# A helical minibinder against an ABM domain-containing protein

The binder covers a mostly helical surface of its target, an ABM domain-containing protein. Glycines and alanines leave the middle of this patch low and the backbone exposed, while phenylalanines, a leucine and several charged side chains lie around them.

Target sequence: MSEDSKFWASGDWRVSEGREDEFIERWTAFLTWTKKDNEGFRFARLLRDTSEPGHFISFASWSDPDSMSAWKQKPEFAEHFGACKGLCDEMRAGGYVLAVAV

Starting binder, 82 residues: MSDEELERRMEEWERRHRRELREAVERLRRRASAAQLEQAAESGRAYLRAYLENGGRADDLSDDDFEDFAAGYLLYLERARQ

Backbone model:
Amino acid sequence: MSEDSKFWASGDWRVSEGREDEFIERWTAFLTWTKKDNEGFRFARLLRDTSEPGHFISFASWSDPDSMSAWKQKPEFAEHFGACKGLCDEMRAGGYVLAVAV
Amino acid sequence: MSDEELERRMEEWERRHRRELREAVERLRRRASAAQLEQAAESGRAYLRAYLENGGRADDLSDDDFEDFAAGYLLYLERARQ
């Protein structure tokens, strides 16, 4: 993997009880749009906590910070992100730079 | 929920948070171009509609990046009144 895969977006999602299947559907739609229409997107994963089934962590890899910023500024981003967040009791998003890869 | 109910809830939410939204809009205007403000207005409406439609509670909105979406919603409303 080249150094140009350094930039990551992440989400910590605490989904409302009983809304988990809906959340997976909405997050999948968000990813599908992200992949289709956003230059610089590399790949993403949604991970489910093995001990807290309503807790999910997402990661998405971006080629550069400008591509990630452009993605976040689109109205489609706001629509998808809002839909996902509406299903959650809590959510925290963040941006990260890859520190180590082996 | 019906479109009319959603619009009513968005208007009620704006009234309850007007001071905070005005302050956020002024911060946004200081840092954003005219094109960015137009995009923020579209994004703010899109975010709040989707959030509320999926069960979100307006009083649970955080201060951080989501302030730009709420500020965008107020910008959308101001443009619609012209």

The binder's second helix makes most of the initial contacts. Its Gln39 and Ser43 hydrogen-bond to the backbone of target Gln73, and its Ala46, Tyr47, Ala50, Tyr51 and Asn54 follow the target helix from Ala78 to Leu87.

All structures here are computed, and every gain or loss in binding is likewise an estimate, not a measurement. Each variant is made from, and compared with, the working design, meaning the best sequence so far.

## Variant 1: A24S, E42R and F69Y

With A24S, E42R and F69Y, predicted binding is greatly reduced. In the starting binder, Glu42 rests on target Pro75, Phe69 lies against target Phe77 and Ala78, and Ala24 has no lasting contact. The variant cannot be placed reliably on the target, so no single mutation can be blamed.

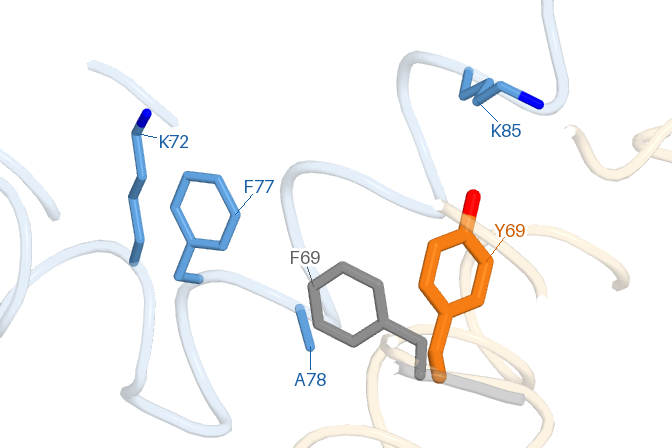
F69Y overlaid on the earlier pose near target Phe77 and Ala78, with the old side chain gray, the new one orange and target residues blue. Only one of the repeated predictions is pictured each time, with dashes for its possible hydrogen bonds; the description keeps to bonds found in a majority of the models.

## Variant 2: E42D, N54M and F66Y

The E42D, N54M and F66Y variant is predicted to bind far more weakly. Binder Met54 keeps the neighbours of Asn54 but loses its hydrogen bond to target Arg26, a thioether being a poor acceptor. The shorter Asp42 leaves target Pro75, and binder position 66 stays out of contact. Either loss may contribute.

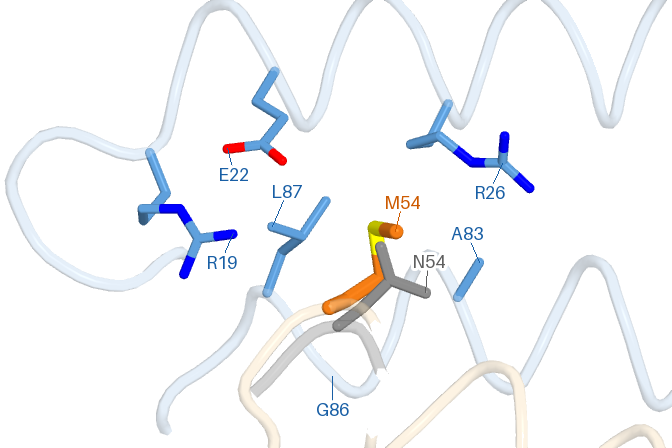
N54M among target Arg19, Arg26, Ala83, Gly86 and Leu87.

## Variant 3: A50L and Y51W

A50L with Y51W is expected to give a much weaker binder. Binder Ala50 normally fits against target Glu79, Gly82 and Ala83, and Tyr51 covers target Gly82, Lys85 and Gly86. No dependable complex emerges, perhaps because larger side chains hold the helices apart.

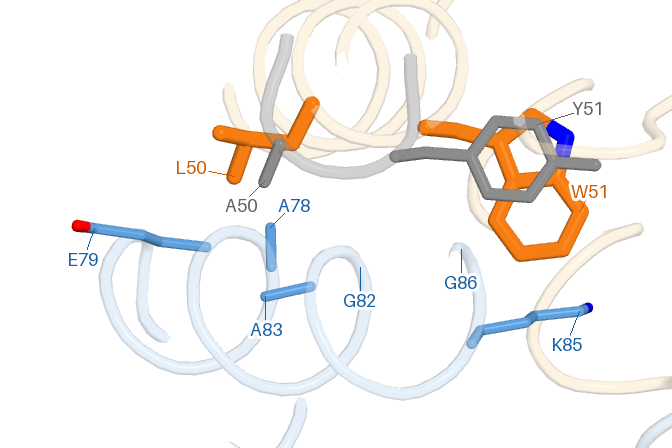
A50L and Y51W beside target Glu79, Gly82, Ala83, Lys85 and Gly86.

## Variant 4: Q39R and A50Y

Combining Q39R and A50Y sharply reduces predicted binding. The binder gives up the glutamine that bonds to the backbone of target Gln73, and a ring replaces the methyl facing target Gly82. Crowding at binder position 50 is again plausible, although the variant's placement is uncertain.

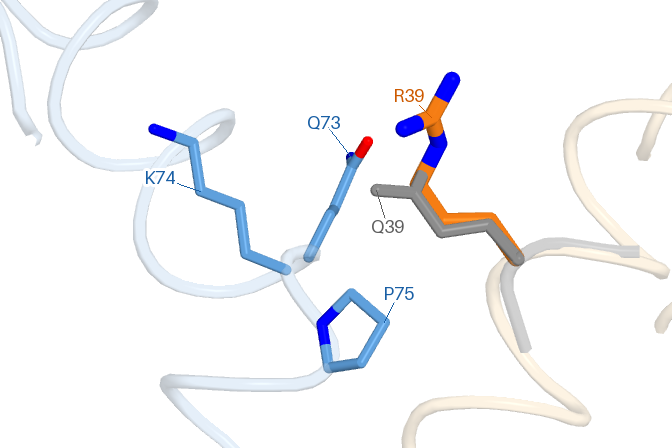
Q39R overlaid on the earlier pose near target Gln73, Lys74 and Pro75.

## Variant 5: A24N and F69Y

With A24N and F69Y, predicted binding is improved, and this variant becomes the working design. Binder Tyr69 keeps the contact with target Ala78 but loses that with Phe77, while position 24, in the first helix, still has no partner on the target. The contacts do not explain the gain.

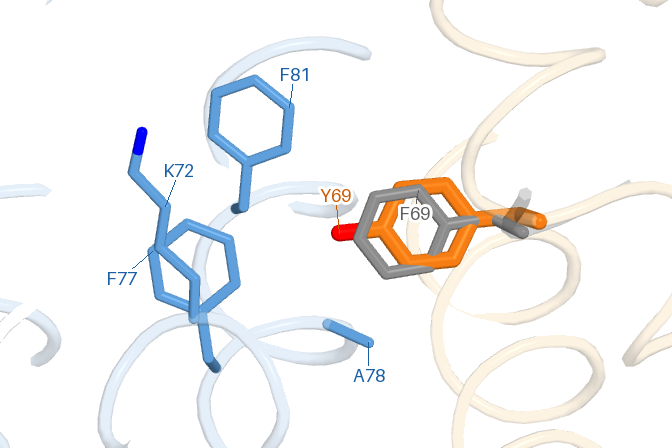
F69Y beside target Lys72, Phe77, Ala78 and Phe81.

## Variant 6: E42W and Y47W

A binder carrying E42W and Y47W is predicted to bind much more weakly. In the working design, Glu42 meets target Pro75 and Tyr47 lies across target Ala78, Phe81 and Gly82. The indole rings may be too broad for these sites, but there is no trustworthy structure to show it.

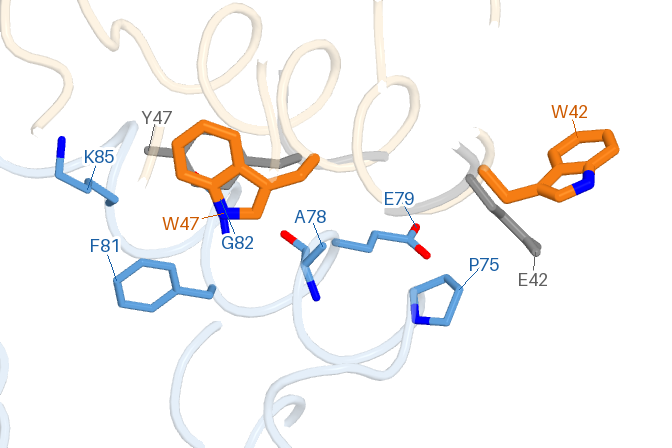
Y47W and E42W overlaid on the earlier pose near target Pro75, Ala78, Phe81 and Gly82.

## Variant 7: A46Y, Y51H and N54Q

Together, A46Y, Y51H and N54Q greatly reduce predicted binding and leave the complex ill defined. They add bulk opposite target Glu79, shrink the ring over target Gly82 and Gly86, and lengthen the side chain that bonds to target Arg26. Any of these could spoil a close fit.

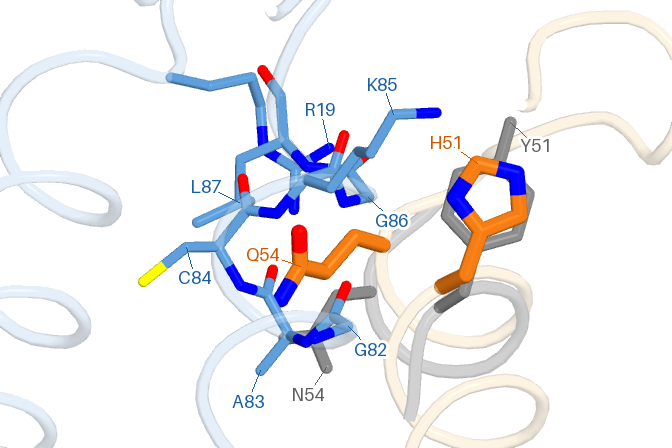
N54Q and Y51H overlaid on the earlier pose near target Arg19, Gly82, Lys85 and Gly86.

## Variant 8: Y47R, S62T and Y69H

The Y47R, S62T and Y69H variant is expected to be a far weaker binder. Both binder tyrosines around target Ala78 give way to more polar residues, while the replaced Ser62 only grazes target Lys85. Poorer nonpolar packing is a possible cause, though no reliable arrangement is found.

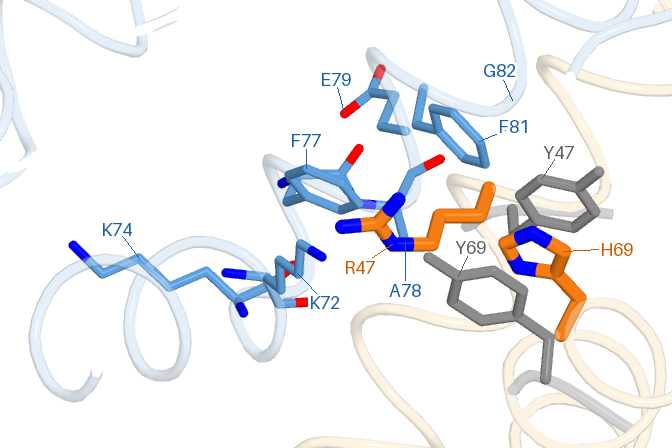
Y47R and Y69H overlaid on the earlier pose near target Phe77, Ala78, Phe81 and Gly82.

## Variant 9: Q39A, S43D and Y51T

After Q39A, S43D and Y51T, predicted binding is much reduced and the binder's position is unclear. Both side chains that bond to the backbone of target Gln73 are replaced, and neither alanine nor charged aspartate offers a side-chain donor. Binder Thr51 also probably covers less of the target helix than tyrosine does.

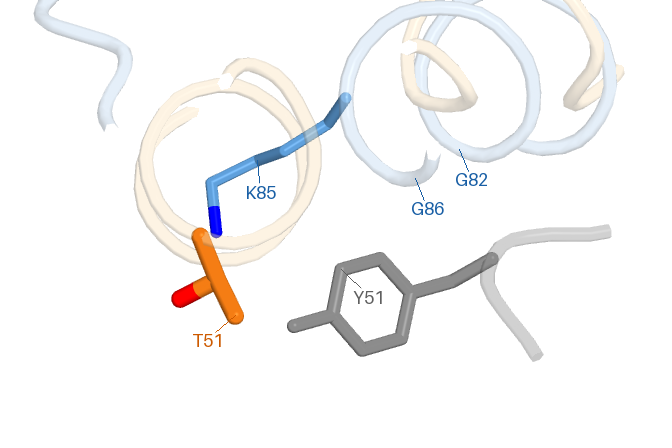
Y51T overlaid on the earlier pose near target Gly82, Lys85 and Gly86.

## Variant 10: G55Q and S62Q

With the loop mutations G55Q and S62Q, the design is predicted to bind far more weakly, in no well-defined orientation. Binder Gly55 only brushes target Arg19 and Gly86, as Ser62 does target Lys85, so contacts explain little. Glycine may permit a turn after the second helix that glutamine resists.

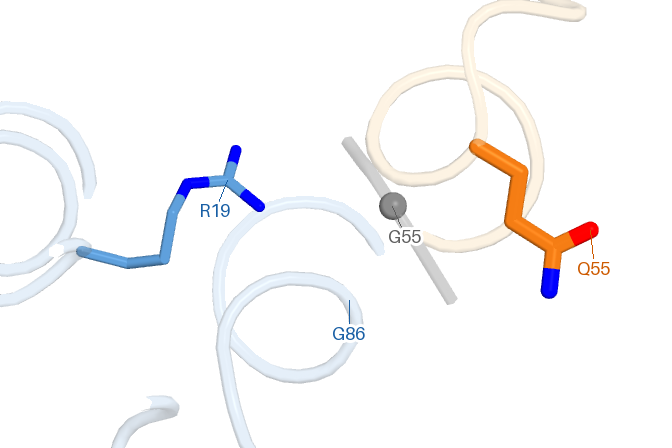
G55Q overlaid on the earlier pose near target Arg19 and Gly86.

## Variant 11: E42L and Y69V

E42L and Y69V together strongly reduce predicted binding. They replace the binder residues lying on target Pro75 and Ala78, and the resulting placement is unreliable. Valine, short and poorly suited to helices, may fail to span the gap that an aromatic ring crosses from the third helix.

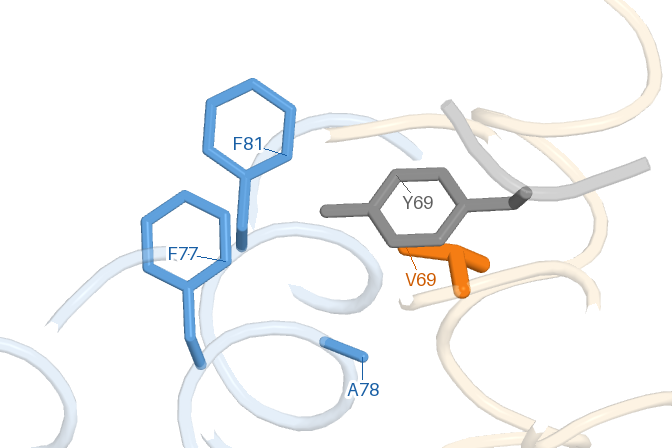
Y69V beside target Phe77, Ala78 and Phe81.

## Variant 12: S43R and N54E

Pairing S43R with N54E is expected to make a much weaker binder. A long arginine replaces the serine next to target Gln73. Glutamate might seem suited to target Arg26, but binder position 54 also nestles against target Ala83, Gly86 and Leu87, where burying a charge could be costly. The modelled complex is too uncertain to settle this.

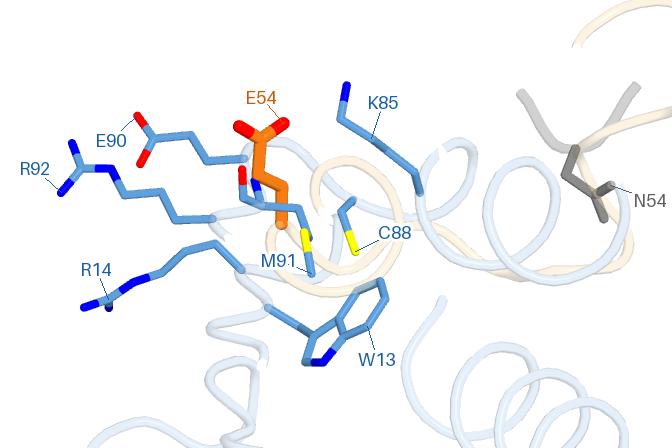
N54E overlaid on the earlier pose, with target Trp13, Arg14, Lys85, Cys88 and Glu90.

## Variant 13: A46K and N54L

For A46K with N54L, predicted binding is greatly reduced, and no convincing complex forms. Binder Lys46 could in principle pair with target Glu79, but may lack room where alanine fits. Leu54 resembles asparagine in shape yet cannot accept a side-chain hydrogen bond from target Arg26.

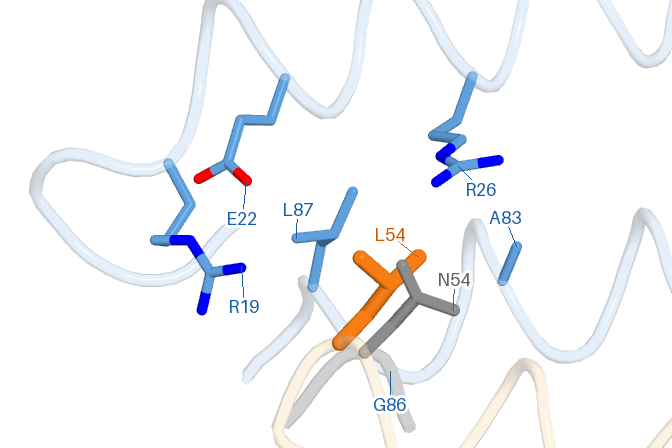
N54L among target Arg19, Arg26, Ala83, Gly86 and Leu87.

## Variant 14: E42R and G44A

The E42R and G44A variant is predicted to bind more tightly, and both mutations join the working design. Binder Arg42 rests on target Pro75 as glutamate does, Ala44 makes no lasting contact, and Tyr69 gains a hydrogen bond to the backbone of target Lys72. Alanine may steady the second helix, though its effect is not isolated. Arg42 and Tyr69 also occur in variant 1, so that loss seems to depend on the residues at 24 or 44.

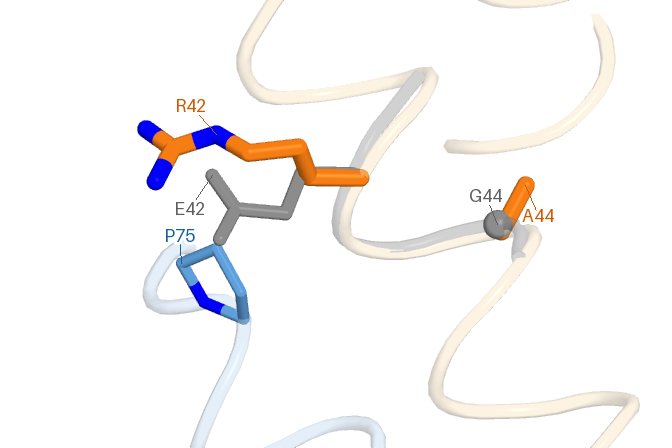
E42R and G44A shown with target Pro75.

## Variant 15: E23R, R57N and S62L

Adding E23R, R57N and S62L improves predicted binding, and all three are carried forward. Binder positions 23 and 57 have no persistent target contact before or after. Ser62, whose backbone by now hydrogen-bonds to target Lys85, becomes a leucine that merely skims that residue. These contacts leave the improvement unexplained.

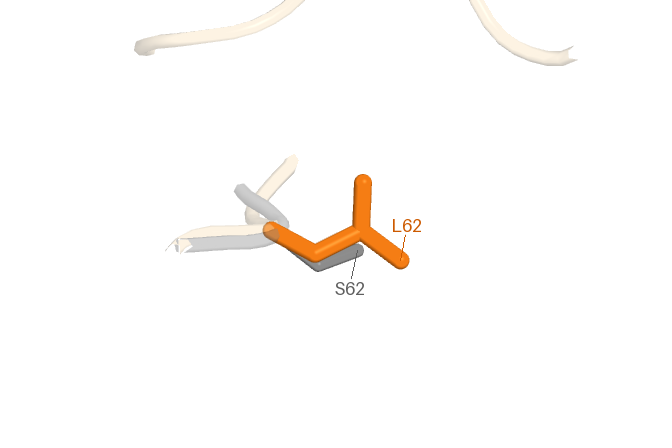
S62L, with no target residue near enough to draw.

## Variant 16: R42K and Y69I

R42K with Y69I is expected to yield a far weaker binder, with no clear seat on the target. Lysine preserves the charge next to target Pro75. Isoleucine, however, lacks both the ring that covers target Ala78 and a hydroxyl to offer the backbone of target Lys72, making it the likelier cause.

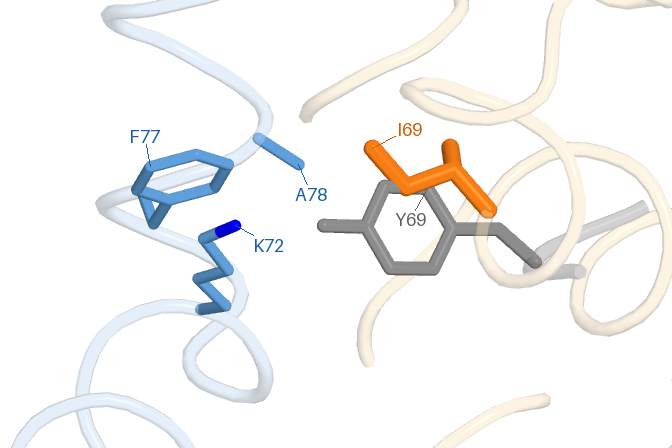
Y69I overlaid on the earlier pose near target Lys72, Phe77 and Ala78.

## Variant 17: Y51F and G56K

With Y51F and G56K, predicted binding is sharply reduced. Binder Lys56 gains hydrogen bonds to target Ser16 and the Cys88 backbone, plus a salt bridge to Asp89, but the backbone bond from Gly56 to target Gly86 disappears. Phe51 loses target Gly82, and Asn54 loses target Arg26 and Ala83 while bonding differently to Arg19. The new polar contacts apparently cannot repay the disturbed fit.

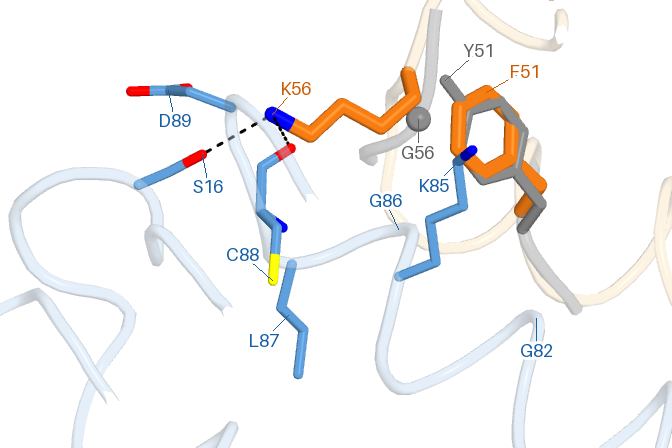
Y51F and G56K beside target Ser16, Gly82, Gly86, Cys88 and Asp89.

## Variant 18: V25A and Y47F

The V25A and Y47F variant is predicted to bind much more weakly. Binder Phe47 retains target Ala78, Phe81 and Gly82 and adds Lys85, while position 25 stays out of contact. The contacts offer no explanation, although losing the hydroxyl or loosening the binder's own core could matter.

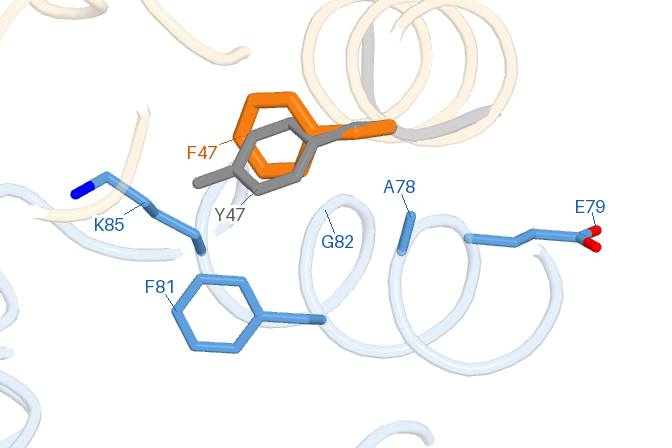
Y47F beside target Ala78, Glu79, Phe81, Gly82 and Lys85.

## Variant 19: Y47F, L62F and L74E

Y47F, L62F and L74E together greatly reduce predicted binding. Binder Phe47 makes the same contacts as in variant 18, Phe62 loses the faint touch on target Lys85, and position 74 remains uninvolved. The shared Y47F casts suspicion on the missing hydroxyl, but a charge at 74 might instead disturb the binder's fold.

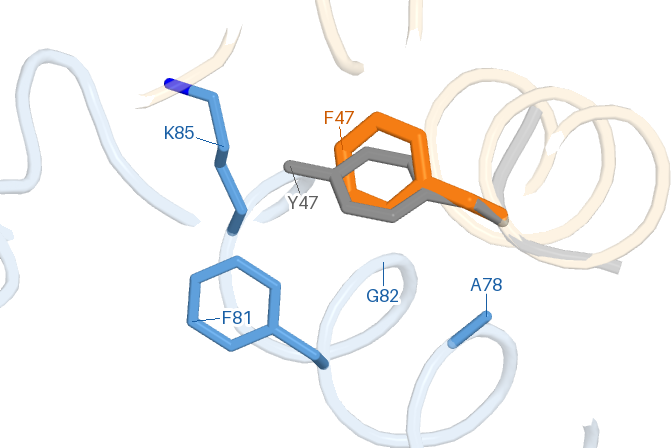
Y47F beside target Ala78, Phe81, Gly82 and Lys85.

## The design with E23R, A24N, E42R, G44A, R57N, S62L and F69Y

The best design overall is variant 15, which has a confidently modelled interface and is predicted to bind far more tightly than the start.

Final sequence: MSDEELERRMEEWERRHRRELRRNVERLRRRASAAQLEQAARSARAYLRAYLENGGNADDLLDDDFEDYAAGYLLYLERARQ

The central contacts of the second helix survive intact. Binder Tyr69 now bonds to target Lys72, while Leu61 lies against target Lys85 and Asp63 forms a salt bridge with it. The original bond from binder Ser43 is no longer evident.

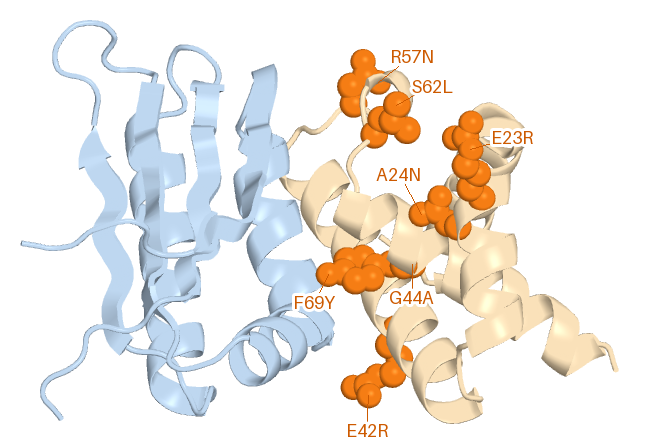
The final complex, with the target pale blue, the binder pale orange and side chains that differ from the start as orange spheres.

## What this target wants from a binder

The predictions favor a helix lying close against the target's glycine-bearing face. Small side chains suit binder positions 46 and 50, and tyrosines at 47 and 51 cover the surface from target Ala78 to Gly86. At one end, binder Asn54 bonds to target Arg19 and Arg26, followed by glycines at 55 and 56, the latter pairing with the backbone of target Gly86. At the other, binder Gln39 and Tyr69 bond to the target backbone, and Arg42 rests on target Pro75.

The predictions disfavor bulk at 46 and 50, non-aromatic residues at 69, and replacement of the central tyrosines, Asn54 or the loop glycines, although each of these lessons is inferred from combined mutations. Predicted gains come from keeping this centre and varying its edges and the supporting scaffold.